Designing a minibinder against a TIGR03067 domain protein

The target was a TIGR03067 domain-containing protein from Flavobacteriales.

Target sequence: MTHFFKLFSLVLFTIFSNYVFAQKVNLAGNWTNIDYDKNKSDFILSEDNYVSMSVNGEFIDGKNYIIKGGKNAGQKGELKYTIDYDKNPVEIDIIAIMDDTEKGRILGTIKLINKDEFLMIFSFTGKRDFNFSEKNAKQIAHFIRKKS

Starting binder sequence: MSESEEKKEKALEKIIKKLLEAEEKDNPEEAKAEVLKLIKEFVKKFGPQAIFELMMYLDENESIYKKYLSEE

Modelled complex:
């Protein structure tokens, strides 16, 4: 076997091995969010890609959100999400929609712990925040899957 | 515009100003933590439904303040 063939075989094995280890986690479900300050909220990531949440005892239905104030009061909005599982850390976007048009987007990163637990950072600046180090700990929220 | 809507607008203006300031700092982690605190206070005061309004406001105003920064 030539040196070229051995090197080529090593490269193919490395590519194949990384592909085989792709994660098979589905993050749809019900989650308890615990932020840095230990405040709790609930999140629902639906199978049809809507985000609903419960914060301070108030519920938002992301699929049937009715805009409450301003010039758009009474109009239907939606909160949707997309996840790119092929990224490491995993990437999640929260997308605000009105009149079938994107009106805003929050950029998130997910560090998976297991199928029932992850860390998340949201960014409101249009730049993803990938920093899960202790220096950035105040930005890190802990998500634990609720038992339905 | 109602008093409640004026307070909400003022809070949104403060959030975007602090976002802008945080992007300019050499050590942004503390400034980002302050921004996140302001967002959490906004949601607590106006309810979680205000998240949609925050997202729209930041999107509508992001290009304005980023354009201003790039011209300096």
């Amino acid at each position: 076997m030539t040196h070229f063939f051995k090197l080529f075989s090593l490269v193919l094995f490395t590519i194949f091995s990384n592909y085989v280890f792709a994660q098979k986690v589905n993050l749809a479900g019900n989650w308890t969010n615990i932020d840095y300050d230990k405040n709790k909220s609930d999140f629902i990531l639906s199978e049809d890609n809507y985000v609903s949440m419960s914060v301070n005892g108030e519920f938002i239905d992301g699929k049937n959100y009715i805009i409450k104030g301003g010039k758009n009061a009474g109009q239907k909005g939606e909160l949707k999400y997309t996840i790119d599982y092929d990224k490491n850390p995993v990437e999640i976007d929260i997308i605000a929609i009105m009149d079938d048009t994107e009106k805003g987007r929050i950029l998130g990163t997910i560090k998976l712990i297991n199928k029932d637990e992850f860390l998340m950072i949201f960014s409101f600046t249009g730049k993803r925040d990938f920093n899960f180090s202790e220096k950035n700990a105040k930005q890190i929220a802990h998500f634990i899957r609720k038992k339905s | 515009m109602s008093e409640s809507e004026e307070k909400k607008e003022k809070a949104l203006e403060k959030i975007i100003k602090k976002l802008l300031e945080a992007e300019e700092k050499d050590n942004p982690e503390e400034a980002k933590a302050e921004v996140l605190k302001l967002i959490k206070e906004f949601v607590k005061k106006f309810g979680p439904q205000a998240i949609f309004e925050l997202m729209m406001y930041l999107d509508e105003n992001e290009s304005i303040y980023k354009k201003y920064l790039s011209e300096e």

All structures and effects on binding were computed from a model's assessment of the interface, not measured.

The first variant was Q49P+D59Q, both in the binder's third helix. Q49 lay against target Y65 and K68, with a backbone hydrogen bond to Y65, while D59 touched target K103 and G104. Predicted binding was reduced relative to the starting design, which remained the baseline. Q59 added hydrogen bonds to the target backbone, but P49 traded K68 for E58. A proline beside the binder's existing P48 may have strained the helix, though the replacements were not tested separately.

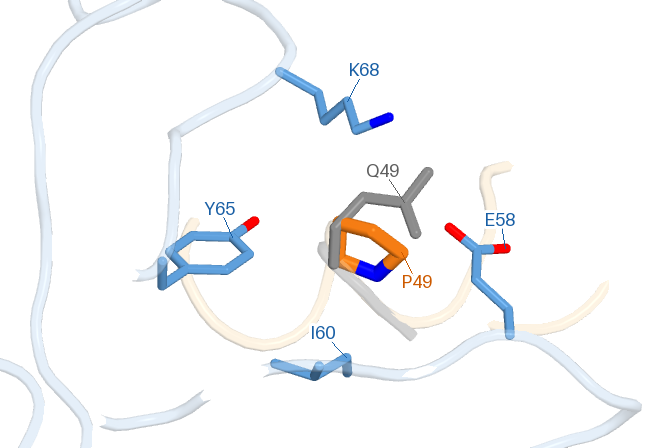
Q49P near target E58, I60, Y65 and K68, with the old side chain gray, the new one orange and target residues blue. In every panel, a dashed line is a polar contact in that particular model; the discussion ignores those that don't recur across predictions.

M56W enlarged a helix 3 methionine that rested on target K103. This variant was predicted to bind far worse. The binder adopted a different pose, with W56 among target Y65, I67, L79 and A96, the surface that binder F52 had occupied. The bulky indole probably could not fit the original arrangement.

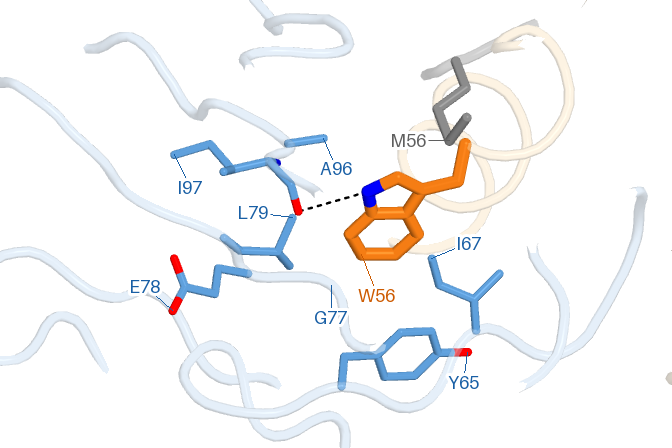
M56W with target Y65, I67, L79 and A96.

Q49N shortened the glutamine lying against target Y65 and K68. Predicted binding was essentially unchanged. Asparagine kept both contacts and the backbone hydrogen bond, so glutamine's extra length appeared dispensable.

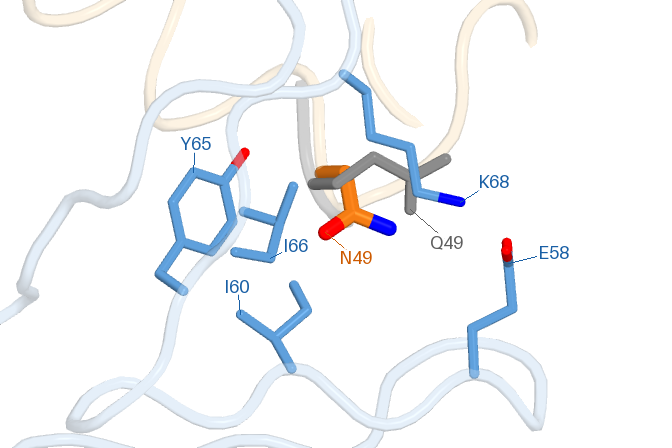
Q49N beside target Y65 and K68.

L54W put a large aromatic in place of a helix 3 leucine touching target F124. The replacement was predicted to weaken binding. W54 still reached F124, but binder L58 lost it, and the hydrogen bond from binder Q49 to target Y65 disappeared. The larger ring may have nudged the helix out of position.

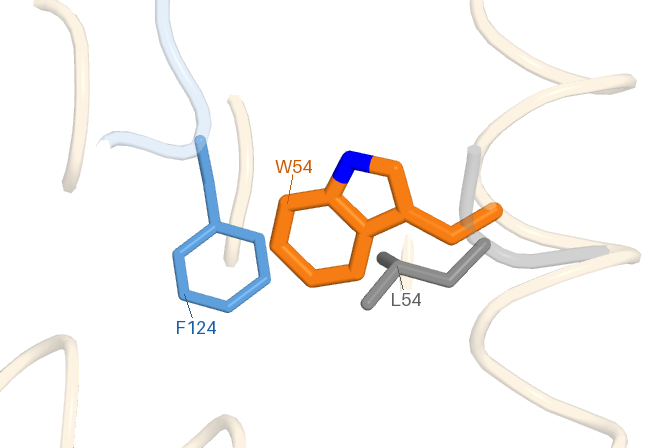
L54W beside target F124.

E23S+L36A trimmed a helix 1 glutamate that grazed target T125 and a helix 2 leucine that leaned on target Q139. Predicted binding was reduced. S23 had no lasting contact and A36 scarcely reached Q139. Binder E29 also lost target K135 and N136, and binder K32 its hydrogen bond to Q139. This loosening along helix 2 suggested that the leucine mattered, although E23S could have contributed.

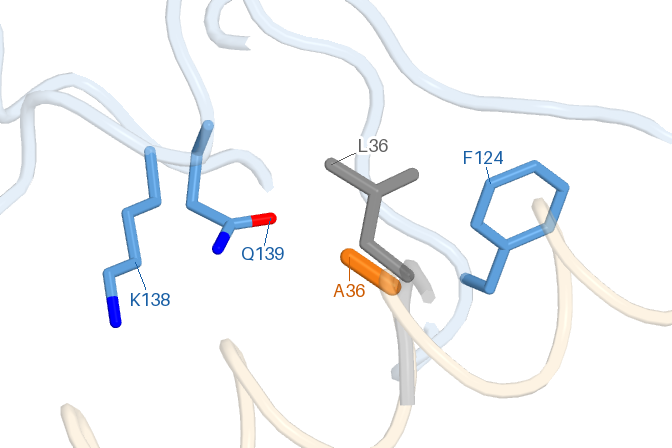
L36A with target F124, K138 and Q139.

E5D shortened a helix 1 residue that only brushed target G69 and G70. It made no appreciable difference to predicted binding. D5 had no consistent target contact, and there had probably been little to lose.

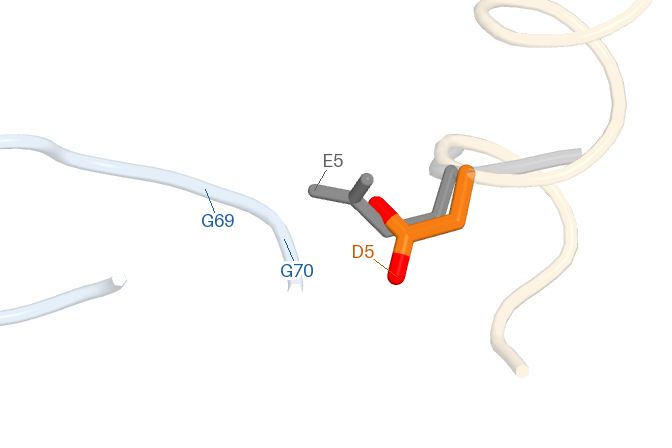
E5D near target G69 and G70.

F52R introduced a charge in helix 3, where phenylalanine sat among target Y65, I67, G77, L79 and A96. The variant was predicted to bind worse. Arginine retained Y65 and L79 and hydrogen-bonded to the backbone of target D61, but gave up the rest. A flexible, charged side chain was presumably a poor substitute for a ring in this largely hydrophobic pocket.

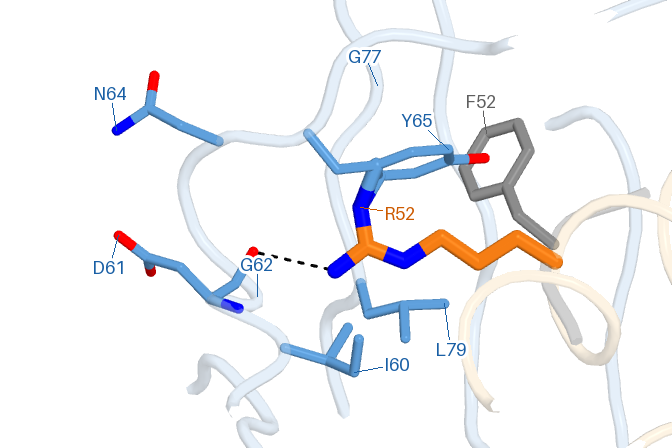
F52R with target D61, Y65, G77 and L79.

P48A replaced the proline near the start of helix 3, which contacted target V55, E58 and I60. Predicted binding was improved, and this variant became the baseline. Alanine preserved those contacts and added a hydrogen bond from its backbone to E58, while binder Q49 gained one to the backbone of target F59. Unlike proline, alanine has an amide hydrogen to donate, which plausibly explained the gain despite some contacts lost elsewhere.

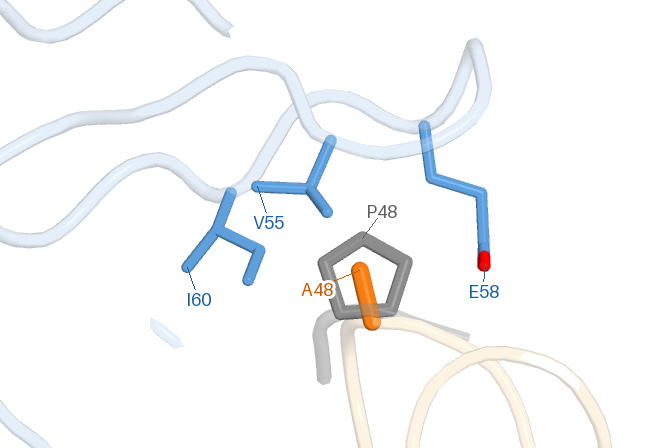
P48A against target V55, E58 and I60.

On this background came L19A+D59E. Binder L19, in helix 1, touched target F124 and T125, and D59 lay against target K103 and G104. Predicted binding stayed about the same. A19 made only glancing contact with T125, whereas E59 kept the aspartate's partners and charge. Either both replacements were tolerated or their effects offset each other.

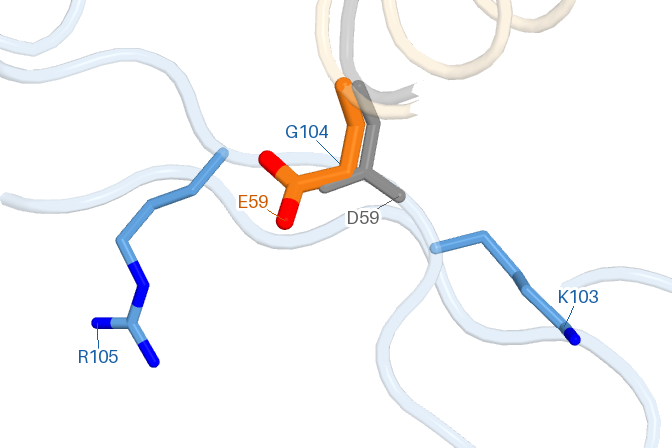
D59E with target K103, G104 and R105.

K40L removed the helix 2 lysine that formed salt bridges with target D35 and D37. It was predicted to diminish binding. Leucine hardly reached D35 and could not pair with either carboxylate, so lost charge complementarity was the likely cause.

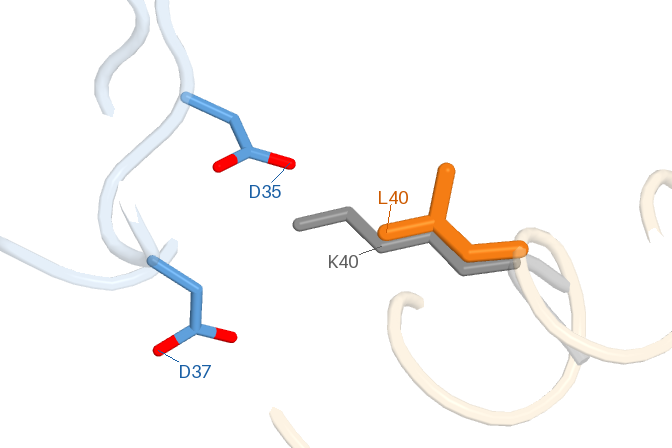
K40L near target D35 and D37.

N27E+Q49H altered a loop asparagine in faint contact with target K135, along with the glutamine that touched target K68 and hydrogen-bonded to F59 and Y65. The variant was predicted to bind better and became the baseline, carrying P48A with it. E27 formed a salt bridge with K135. H49 exchanged the F59 bond for one to target E58, kept the Y65 bond, and lay against Y65 and K68. Both the charge pair and the polar ring looked useful, but their shares of the gain were unresolved.

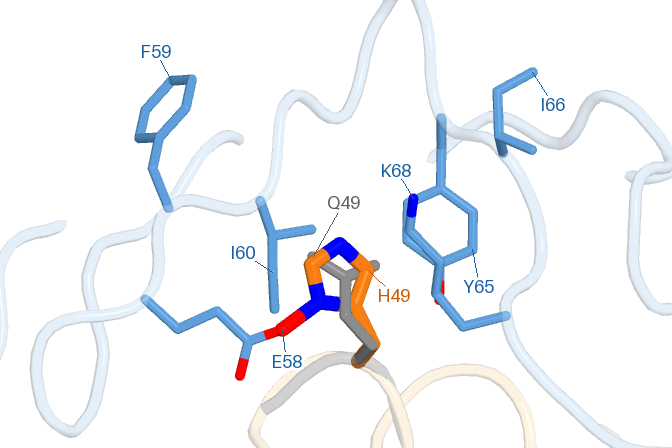
Q49H with target E58, F59, Y65 and K68.

S70G changed a serine near the binder's C-terminus that had no persistent contact with the target. Predicted binding was about level with the baseline. Glycine made no contact either, and although binder E53 lost a hydrogen bond to the backbone of target G69, that bond seemed to count for little.

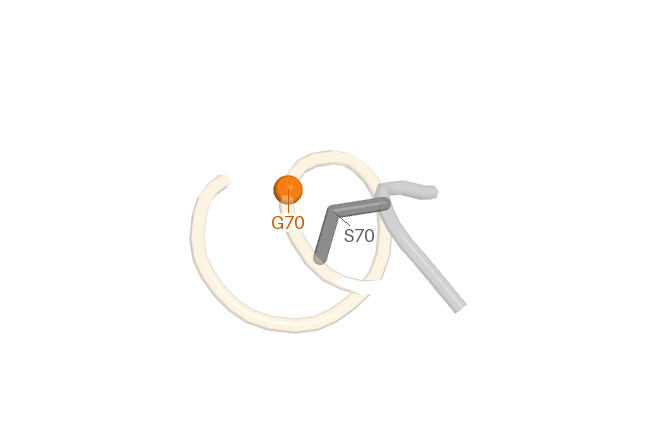
S70G, with no target residue close enough to be drawn.

L19A+E29A shortened the leucine against target F124 and T125 and a helix 2 glutamate that hydrogen-bonded to target N131 and touched K135 and N136. Predicted binding was effectively unchanged. A19 merely skimmed T125, and A29 retained only N136. The glutamate's interactions were apparently expendable, perhaps because binder E27 now engaged K135.

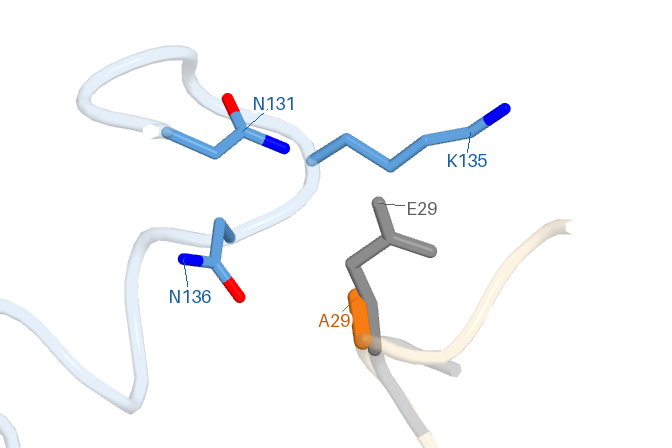
E29A near target N131, K135 and N136.

D59E, this time alone, lengthened the acidic residue beside target K103 and G104. It was predicted neither to strengthen nor to weaken binding. Glutamate made the same contacts, suggesting room for either acid.

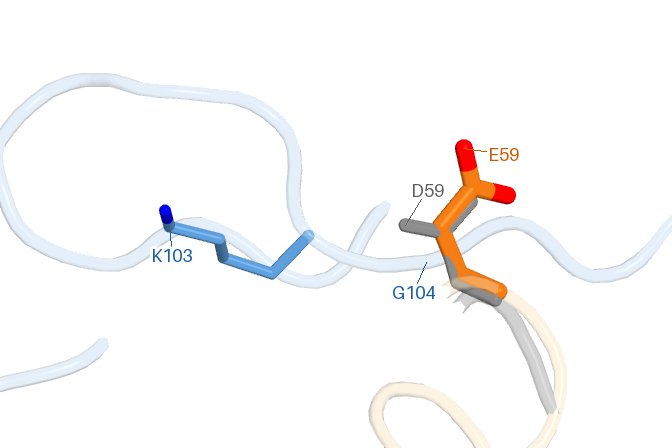
D59E beside target K103 and G104.

K32F+H49V made two polar positions hydrophobic. K32, in helix 2, had a salt bridge to target D129 and a backbone hydrogen bond to Q139, while H49 bonded to target E58 and Y65 and touched K68. Predicted binding was reduced. F32 settled against target T125 and Q139, and V49 against Y65 and K68. Both backbone bonds survived, but the side-chain links to D129 and E58 were gone, and either loss might have been responsible.

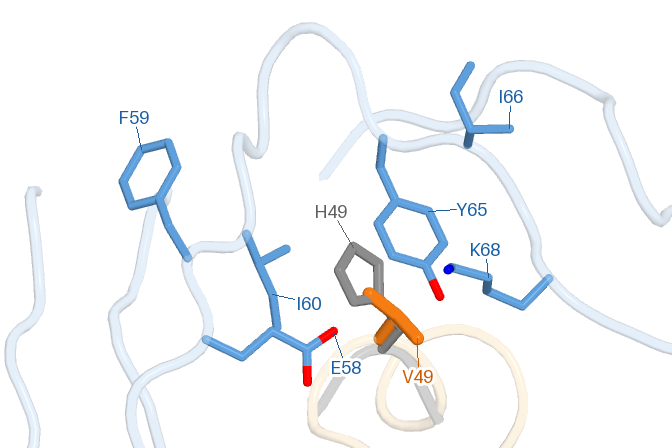
H49V with target E58, Y65 and K68.

L19A by itself cut back the leucine touching target F124 and T125. Predicted binding showed no real change. Alanine lost F124 and only grazed T125, while binder E23 picked up target K127. In keeping with the paired variants, the leucine appeared to contribute little.

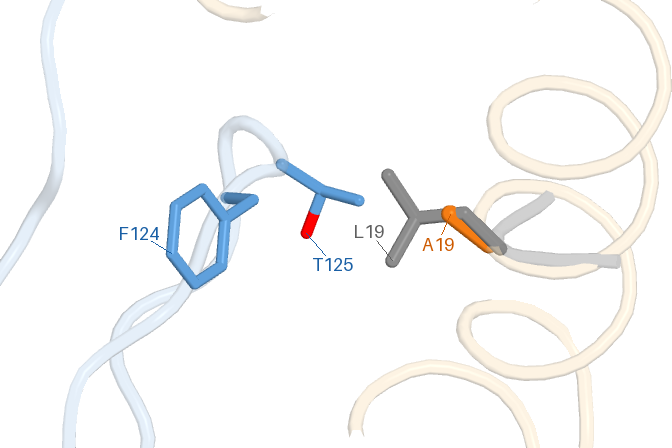
L19A near target F124 and T125.

K8A+A48S combined removal of a helix 1 lysine in marginal contact with target G69 and addition of a hydroxyl to the alanine that sat against target V55, E58 and I60. The pair was predicted to diminish binding sharply. A8 had no stable contact. S48 hydrogen-bonded to E58 through its side chain, but lost the backbone bond and the contact with V55. A hydroxyl may have suited this partly hydrophobic site poorly, although K8A could not be excluded, and these modest contact changes did not fully explain so large a drop.

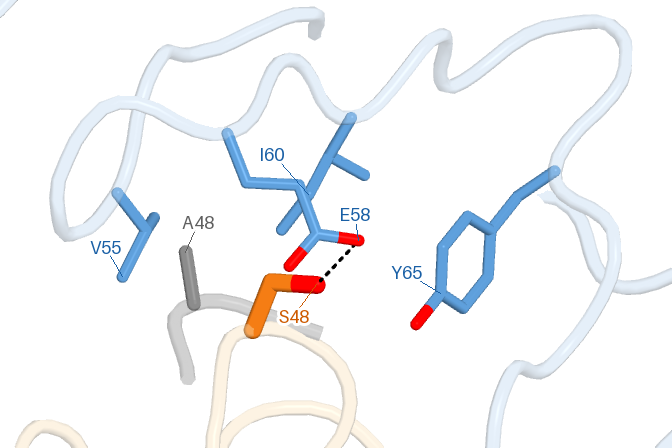
A48S with target V55, E58, I60 and Y65.

The best design overall was N27E+P48A+Q49H, with a confidently modelled interface and better predicted binding than the starting design.

Final binder sequence: MSESEEKKEKALEKIIKKLLEAEEKDEPEEAKAEVLKLIKEFVKKFGAHAIFELMMYLDENESIYKKYLSEE

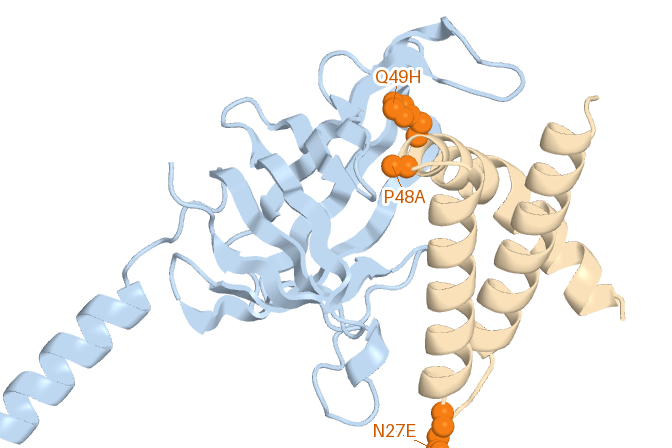
The final complex, with the target pale blue, the binder pale orange and the side chains that differ from the start as orange spheres.

Taken together, the predictions favored a hydrophobic face on helix 3, bordered by matched charges. Binder F52 filled the pocket around target Y65, I67, L79 and A96. Binder M55 lay against target L79, I94 and I106, and I39, L54 and L58 gathered around target F124, although I39, M55 and L58 were never varied. Position 48 did best with alanine, small and nonpolar with an amide free to bond to target E58. At 49, glutamine and asparagine were interchangeable, and histidine belonged to the best design.

Around that core, the predictions favored lysine at binder position 40 for target D35 and D37. With less certainty, since the replacements came in pairs, they also favored lysine at 32 for target D129, glutamate at 27 for target K135, and leucine at 36 against target Q139. Binder positions 5, 19, 29, 59 and 70 tolerated the replacements tried. The things to avoid were tryptophan at 54 and especially 56, arginine at 52, loss of the charge at 40 and, tentatively, serine at 48 or proline or valine at 49.